Tracing a minibinder's interface with an IclR-type protein

The target is an HTH iclR-type domain-containing protein from Eubacteriales, and the sequence used may represent just one domain.

Target sequence: MEKDRYLLSSLNNALCLLDLLSHASSLSLAELTHLSGMDKASVFRSLYTLEKNGYVQKLPEARYRLGMKFLYYGNLVAAQQDIVTAARPALQNLTLRCKLAVHLSCLNQERIVTICKEESPYDIQVTARVGMNAPAYATAMGQAILAFLPEKQLDVLLKYKNL

Starting minibinder: MIFKDAEQLADGFYLETDKDGNIHLVFNKDNRQVVVRADGGDKRRTEKREEIKKLLKKIAPVLQDYFNR

The two are predicted to dock like this:
């Protein structure tokens, strides 16, 4: 990956720690240090700052998880999604009639993002979370969207992949 | 396209079945792209395939009204 001269490295490092925490229920300081490749003092200072601002919750035995600030921000972002409000009754009906979980996702730059999910009370399954995202080319839902893009629009999306 | 079946329901709306049997309602028009999928294991999806298609077709006009506002 080419170095971006406009990145604030300390901010980028803190964001990387948040990303690592998104993949587990909790991680210790030692695990975060190992996974990030950062020095331990930098990891500690980043976690301290994140915890002070509510982005990380400190648990017993020097473990950490994502903090409640993300629930607040997630609800605000969800409220901005007018399409969810319009579609929800129809998605709920599909879930009830088919007894299946139903996902609504959108393309955001080159990533597919789940913006609404209706859970089925009749089925046990591991389900994607609202806000979950992945490269569009790597998922069935993303590939479904990409298959219908004009070639010119697809080329623009691939340029975002290289930033 | 690499999909086994695709049916255009309206301008920018497609019902497609991929090679693995997944059924998607896809909207792609202008700079707006969304997809809807029912998810819940192959057995139930197979048994309810035609009902899923019918219900997904009913979602299309709801999304179309939204996008045309």
């Amino acid at each position: 990956m080419e170095k971006d001269r406009y990145l604030l490295s300390s901010l980028n490092n803190a964001l990387c720690l948040l990303d690592l925490l998104s993949h587990a229920s909790s991680l210790s300081l030692a695990e975060l240090t190992h996974l990030s490749g950062m020095d331990k003092a930098s990891v500690f200072r980043s976690l301290y700052t994140l915890e002070k601002n509510g982005y990380v919750q400190k648990l017993p035995e020097a473990r950490y998880r994502l903090g409640m600030k993300f629930l607040y921000y997630g609800n605000l972002v969800a409220a901005q999604q007018d399409i969810v409000t319009a579609a929800r009754p129809a998605l709920q009906n599909l879930t009830l009639r088919c007894k299946l979980a139903v996902h609504l996702s959108c393309l955001n730059q080159e990533r597919i993002v789940t913006i609404c999910k209706e859970e089925s009370p009749y089925d046990i399954q591991v389900t994607a979370r609202v806000g979950m995202n992945a490269p569009a080319y790597a998922t069935a839902m993303g590939q479904a969207i990409l298959a219908f893009l004009p070639e010119k629009q697809l080329d623009v999306l691939l340029k975002y992949k290289n930033l | 396209m690499i999909f086994k079946d695709a049916e255009q329901l309206a301008d920018g709306f497609y019902l497609e079945t991929d090679k693995d049997g997944n059924i998607h309602l896809v909207f792609n028009k202008d700079n707006r792209q969304v997809v809807v999928r029912a998810d819940g294991g192959d057995k139930r999806r197979t048994e309810k395939r035609e009902e899923i298609k019918k219900l997904l077709k009913k979602i299309a006009p709801v999304l179309q009204d939204y996008f045309n506002r």

Every structure and outcome here is a computational prediction, with nothing measured. Residues numbered up to 69 belong to the binder, and all higher numbers belong to the target.

In the starting design, the binder's fourth strand pairs with a target strand through backbone hydrogen bonds from Gln33, Val35, Arg37 and Asp39 to Leu107, Ser105, His103 and Ala101. On one side, the binder's sheet covers the target helix bearing Met141, Ala144, Ile145 and Phe148. On the other, the binder's helix runs along the target surface from Cys98 past Leu94 to Ile83. Each new design is compared with the parent sequence, meaning the best one so far.

1. Q33I/E51H is predicted to be severely damaging and is discarded. In the parent sequence, Gln33 pairs with the target's Leu107 and touches Ile145 and Leu149, while helix residue Glu51 rests against Cys98. The mutant cannot be placed reliably on the target, so neither mutation can be singled out.

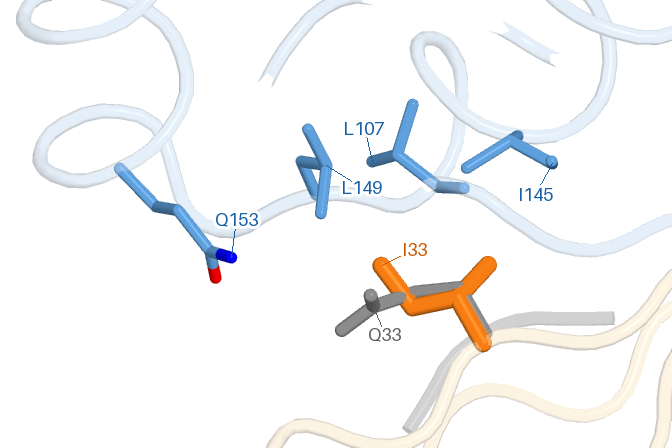
Q33I beside the target's Leu107, Ile145, Leu149 and Gln153, with the old side chain gray, the new one orange and target residues blue. The close-ups each come from a single predicted structure, whose polar contacts are dashed; the text goes by what most predictions agree on, which may be fewer bonds.

2. M1L/E51F is predicted to be tolerated, without gain, so the parent sequence stays. The binder's first residue shifts from Ala147 to Leu146, and Phe51 reaches Arg97 as well as Cys98. Lost contacts from Ile52 to Cys98 and from Ile59 to Ala90 may offset the ring's wider reach.

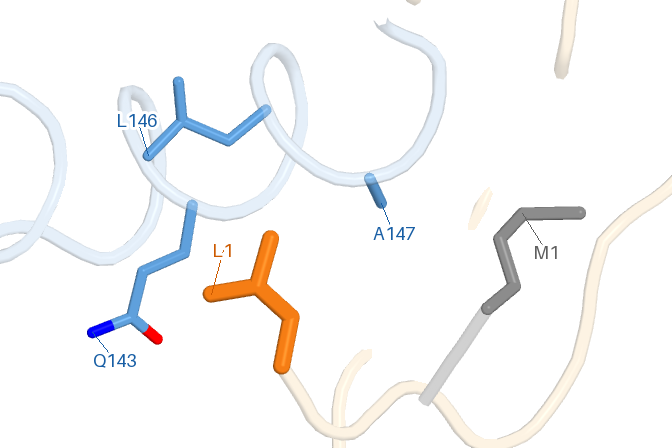
M1L near the target's Gln143, Leu146 and Ala147, with the old binder laid onto the new pose.

3. With N28Y/L56A, predicted affinity decreases, and the design is dropped. Tyr28, on the third strand, touches Phe148 and Leu149 but lacks the asparagine's hydrogen bond to the Phe148 backbone. In the helix, Ala56 is too short to hold Leu94. The backbone bond between Gln33 and Leu107 also disappears, so several losses could contribute.

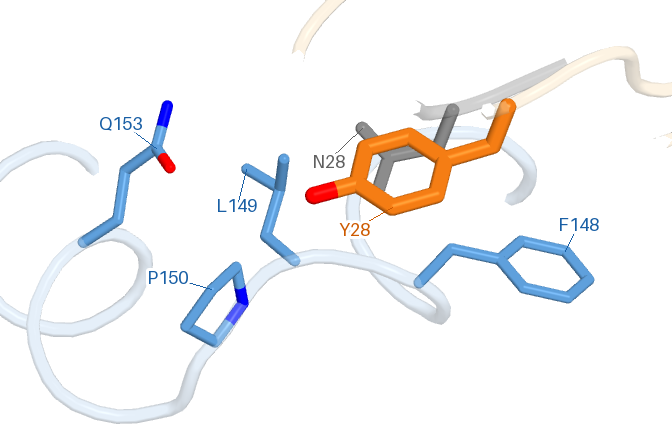
N28Y with the target's Phe148, Leu149, Pro150 and Gln153.

4. Y14R/V35N is predicted to be advantageous and becomes the parent sequence. Arg14, on the second strand, still lies against Phe148 and adds a hydrogen bond to its backbone, though Asn28 loses its own. Asn35 keeps the pairing with Ser105 and the contacts with Met141 and Ile145, and bonds to the Met141 backbone, which valine's side chain cannot do. Either new bond might explain the gain.

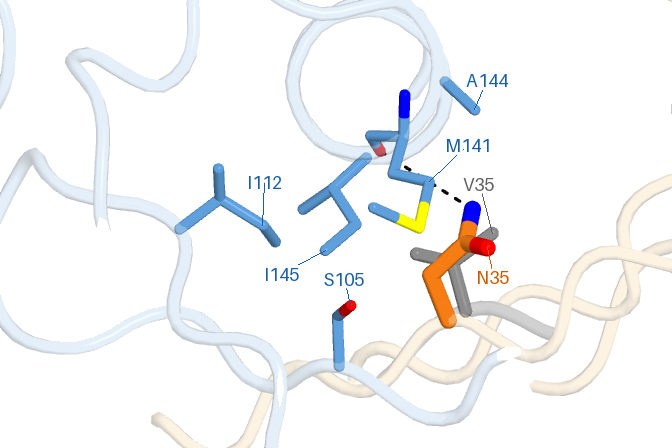
V35N among the target's Ser105, Ile112, Met141, Ala144 and Ile145.

5. Predicted affinity decreases for E16D/A38S/Y66R/F67Y, which is set aside. The shorter Asp16 loses Phe148 and only grazes Ala144, while Ser38 remains marginal to the interface. At the helix end, Arg66 trades Asp82 and Ile83 for Ala86, and Tyr67 stays on Ile83. Poorer coverage of the hydrophobic Phe148 and Ile83 is a plausible cause.

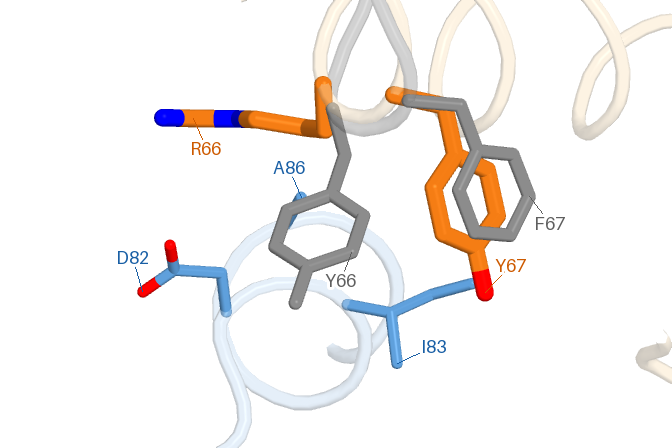
Y66R/F67Y near the target's Asp82, Ile83 and Ala86.

6. K48H/Y66F leaves predicted affinity about unchanged and is not kept. Helix residue Lys48 only brushes Arg97 and Cys98, and histidine makes no lasting contact. Phe66 covers Asp82 and Ile83 as tyrosine does, suggesting that the ring matters more than its hydroxyl.

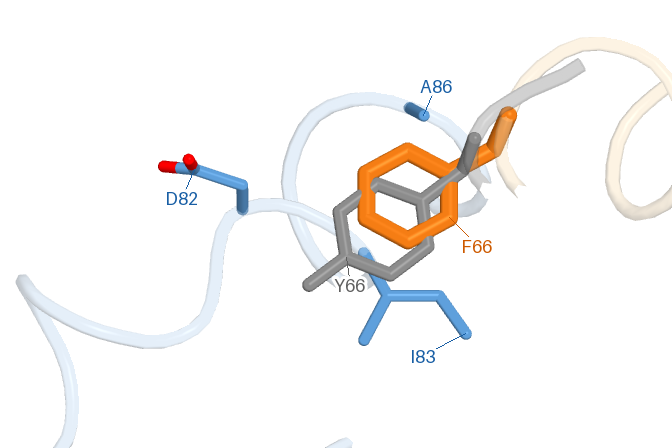
Y66F near the target's Asp82, Ile83 and Ala86.

7. With F3I/R37M/K43R/T46V, predicted affinity increases, giving a new parent sequence. Met37 keeps the strand's backbone bond to His103 and lies against both that residue and Met141, a setting that should suit a flexible, nonpolar chain. Ile3 holds Ala144 and Ala147 but releases Gln143. Positions 43 and 46 stay clear of the target, while Lys48 gains a bond to the Cys98 backbone. Met37 is an appealing explanation, but its effect is not isolated.

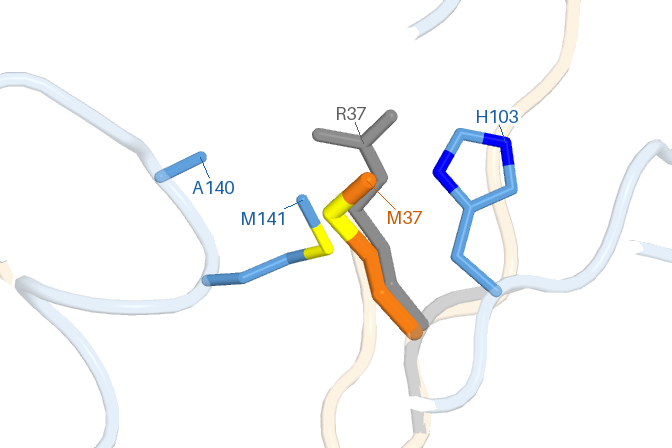
R37M with the target's His103, Ala140 and Met141.

8. D18L/V26M/Q33W/L55V is predicted to be highly damaging and is rejected. In the parent sequence, Asp18 skims Ala140, Val26 nestles against Ala144, Ile145 and Phe148, Gln33 meets Leu107 and Ile145, and Leu55 covers Leu94 and Arg97. Larger side chains at 26 and 33 may crowd the sheet, but no trustworthy pose emerges to check this.

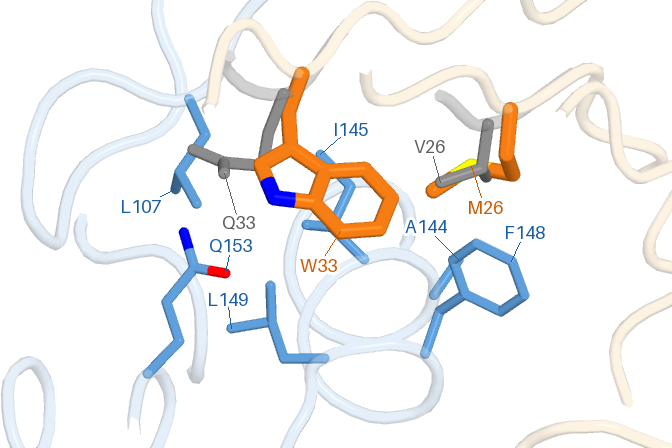
Q33W/V26M with the target's Leu107, Ala144, Ile145, Phe148 and Leu149.

9. For I3L/F13R/G40N/I59T, predicted affinity decreases, and the parent sequence stands. Leu3 loses Ala144 and scarcely reaches Ala147, while Arg13 and Asn40 give up already faint contacts. The smaller, more polar Thr59 moves from Ala90 to Leu94. Hydrogen bonds from Asn28 to Gln153 and from Asn35 to Met141 also vanish, so the cost may be spread widely.

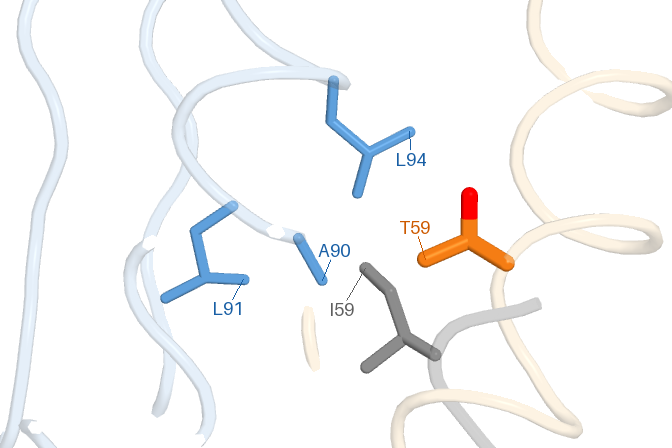
I59T beside the target's Ala90, Leu91 and Leu94.

10. N31H/N35I/R44E is predicted to be damaging and is not retained. Ile35 keeps the strand pairing and nonpolar contacts but, like the original valine, offers no side-chain bond to the Met141 backbone. In the loops, His31 loses a light touch on Gln153, and Glu44 puts a negative charge where arginine approaches the target's Asp123. The result fits a preference for Asn35 without proving it.

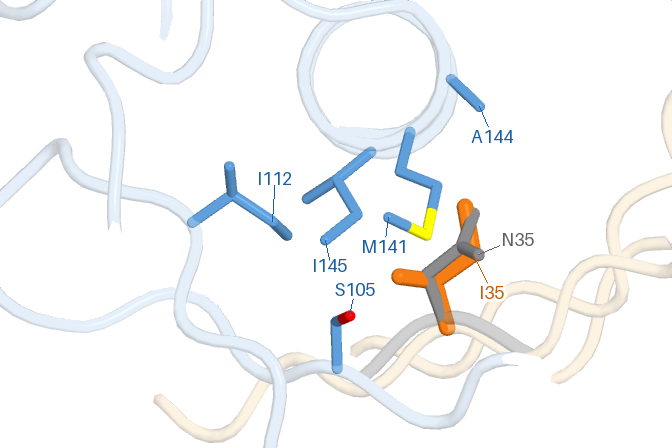
N35I among the target's Ser105, Ile112, Met141, Ala144 and Ile145.

11. Predicted affinity decreases sharply with I3V/L56K, so both mutations are dropped. Val3 touches Ala147 but no longer Ala144. Lys56 still meets Leu94, yet brings a charge to a hydrophobic patch, which is probably costly. The binder's helix also loses its links from Lys48 and Glu51 to Cys98, and from Ile52 to Leu100.

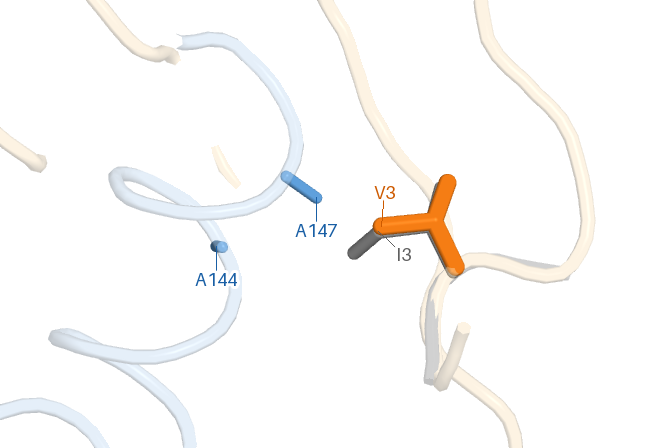
I3V near the target's Ala144 and Ala147.

12. V34F/V36H/V62F is predicted to be strongly damaging and goes no further. In the parent sequence, strand residues Val34 and Val36 lie near Leu104 and against Leu91, respectively, and helix residue Val62 meets Ala86. Three rings may be too bulky here, although the modelled complex is too uncertain to show it.

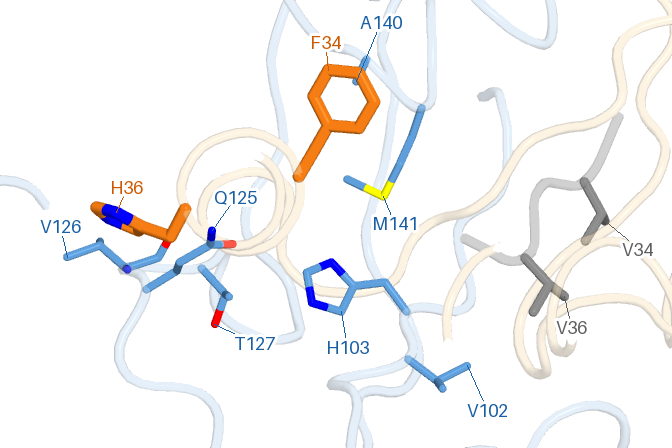
V34F/V36H laid onto the earlier design's pose, with the target's Val102, His103, Gln125, Val126, Thr127, Ala140 and Met141.

13. With R14E/F27T/L55I/R69Q, predicted affinity decreases, and the design is discarded. Glu14 still touches Phe148 but cannot donate the hydrogen bond that Arg14 now makes to the Ala147 backbone. Gln69 gives up the binder's terminal salt bridge to Asp82. Thr27 and Ile55 keep their predecessors' contacts, so the missing polar links are likely suspects, along with Phe67 leaving Ile83.

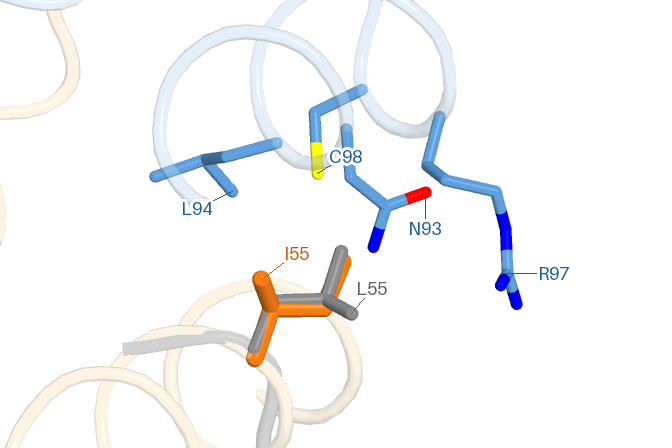
L55I with the target's Asn93, Leu94, Arg97 and Cys98.

14. F27Y/D39P/K48R/F67Y is predicted to be damaging, leaving the parent sequence in place. Pro39 touches Leu100, but the backbone bond to Ala101 is gone. Proline has no amide hydrogen and restricts the backbone, which may fray this end of the paired strand. The other new residues keep their contacts, though Glu51 and Ile52 slip off Cys98 and Leu100.

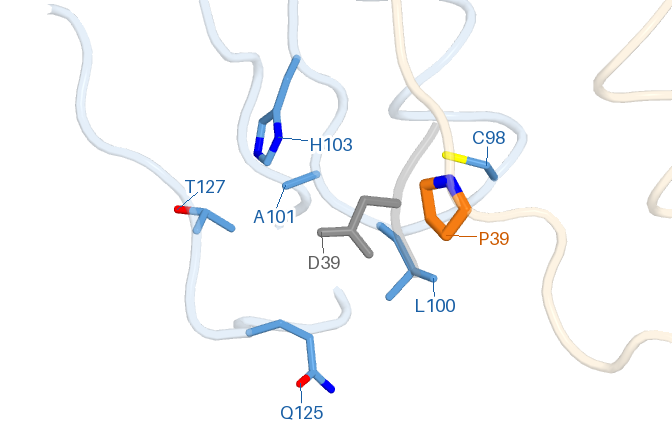
D39P near the target's Cys98, Leu100, Ala101 and His103.

15. Predicted affinity decreases with F27A/N28G/R45N/I59V, which is not carried forward. Gly28 has no side chain to bond with Gln153 or cover Leu149. Asn45 loses Leu100, Val59 only skims Ala90 and Leu91, and the bond between Asp39 and Ala101 breaks. Position 27 hardly meets the target either way, so any effect there may act through the binder's fold.

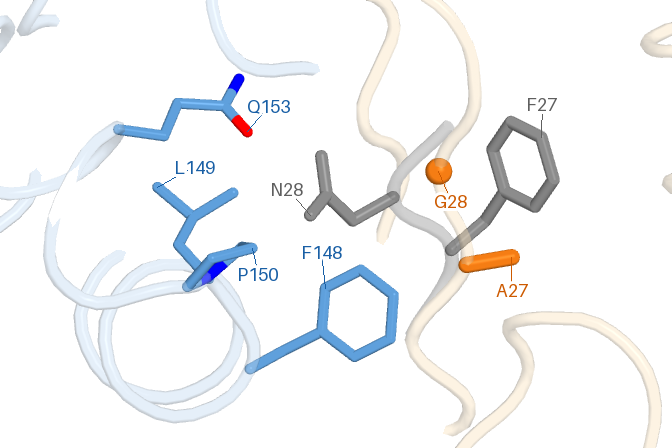
N28G/F27A with the target's Phe148, Leu149, Pro150 and Gln153.

16. F13W/R45P/E51L is predicted to be advantageous and takes over as the parent sequence. Leu51 keeps Cys98 but forfeits a salt bridge to Arg97, and neither Trp13 nor Pro45 holds the target. Arg44 gains a bond to the Cys98 backbone as Lys48 loses one. The contacts do not clearly explain the gain, though proline might steady the loop leading into the binder's helix.

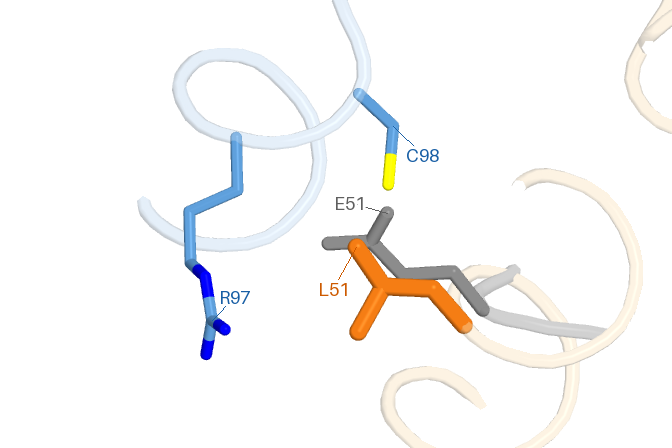
E51L beside the target's Arg97 and Cys98.

17. D39E/L51Y is predicted to be tolerated, but brings no benefit and is not adopted. Glu39 preserves the backbone bond to Ala101 and reaches His103 with a further hydrogen bond. Tyr51 keeps Cys98 and bonds to Arg97. Such bonds may only repay the cost of displacing water.

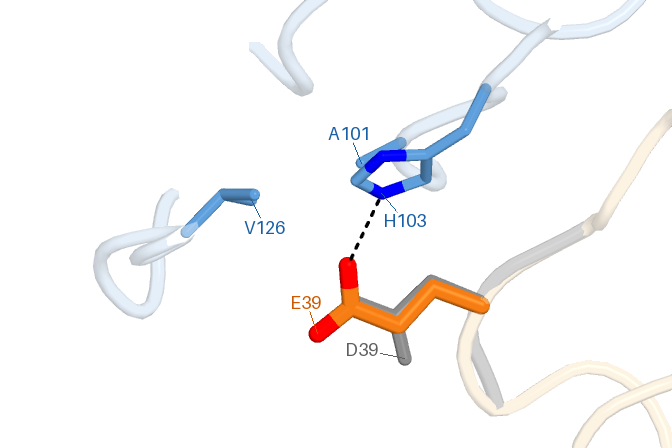
D39E with the target's Ala101, His103 and Val126.

18. Predicted affinity holds roughly steady with E16V/Q33H/V34L, and the parent sequence remains. His33 preserves glutamine's contacts and adds a hydrogen bond to Gln153, while Leu34 reaches Ile83 and Cys106. Both Val16 and Ile3 lose Ala144, perhaps cancelling those gains. Unlike the designs with isoleucine or tryptophan at 33, this one keeps a polar residue there.

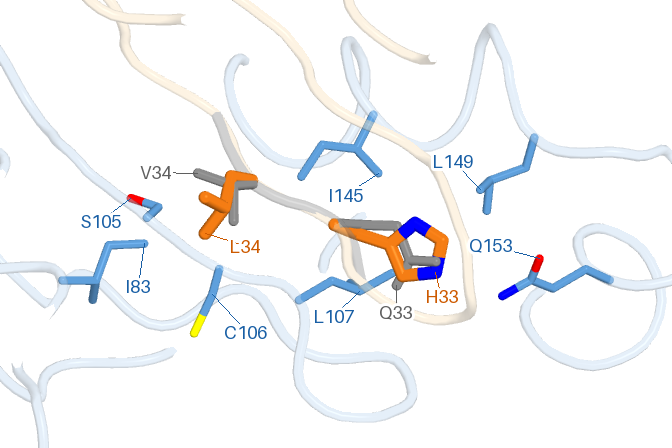
Q33H/V34L with the target's Ile83, Cys106, Leu107, Ile145 and Gln153.

19. R44K/K58D/L63F is predicted to be damaging and is rejected. Lys44 loses arginine's hydrogen bonds to the Cys98 and Lys99 backbones and its contact with Leu100, while position 58 stays off the target. Phe63 adds Ala87 and Leu104 to its contact with Ile83. The extra contacts may not make up for losing arginine's guanidinium group, which can bond to several carbonyls at once.

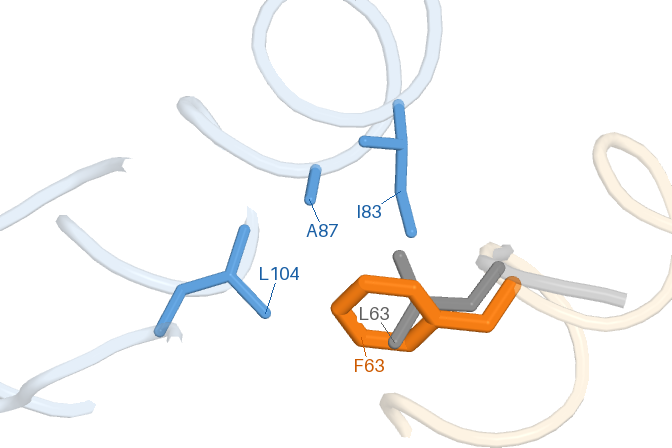
L63F with the target's Ile83, Ala87 and Leu104.

The best design overall is design 16, which combines Y14R/V35N, F3I/R37M/K43R/T46V and F13W/R45P/E51L. Its modelled interface is confident, and its predicted binding is far better than that of the starting design.

Final sequence: MIIKDAEQLADGWRLETDKDGNIHLVFNKDNRQVNVMADGGDRRPVEKRELIKKLLKKIAPVLQDYFNR

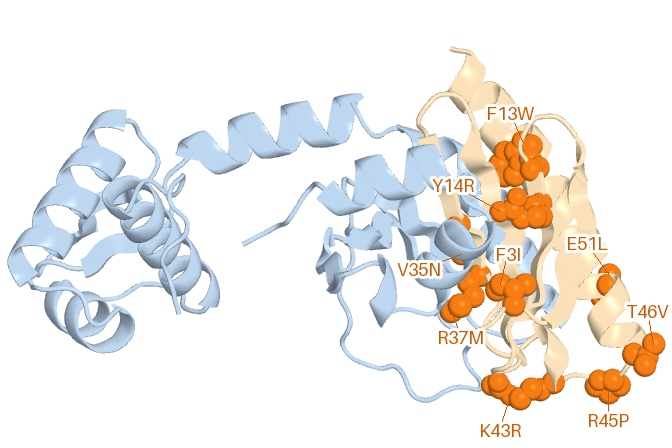
The whole final complex, with the target pale blue, the binder pale orange and side chains that differ from the start as orange spheres.

Because mutations always arrive in groups, preferences at single positions remain inferences. The predictions favor an intact backbone pairing from binder positions 33, 35, 37 and 39 to the target's Leu107, Ser105, His103 and Ala101. Along this stretch, they favor polar glutamine or histidine at 33, asparagine at 35 to bond with the Met141 backbone, and methionine at 37 against His103 and Met141.

On one flank, the predictions favor covering the target's Ala144, Ile145 and Phe148 with Ile3, Val26 and the long chains of Arg14 and Glu16, with Asn28 bonding to Gln153. On the other, they favor a hydrophobic helix face: Ile52 on Cys98 and Leu100, Leu55 and Leu56 on Leu94, Ile59 on Ala90, and Leu63, Phe67 and an aromatic residue at 66 on Ile83. Arg44 secures the backbone around Cys98, while position 51 accepts leucine or an aromatic ring.

The predictions argue against proline at 39, several bulky replacements at once in the binder's sheet, smaller or charged residues at 56, smaller ones at 59, and replacing Asn28 or Arg44. Added contacts alone do not reliably raise predicted affinity.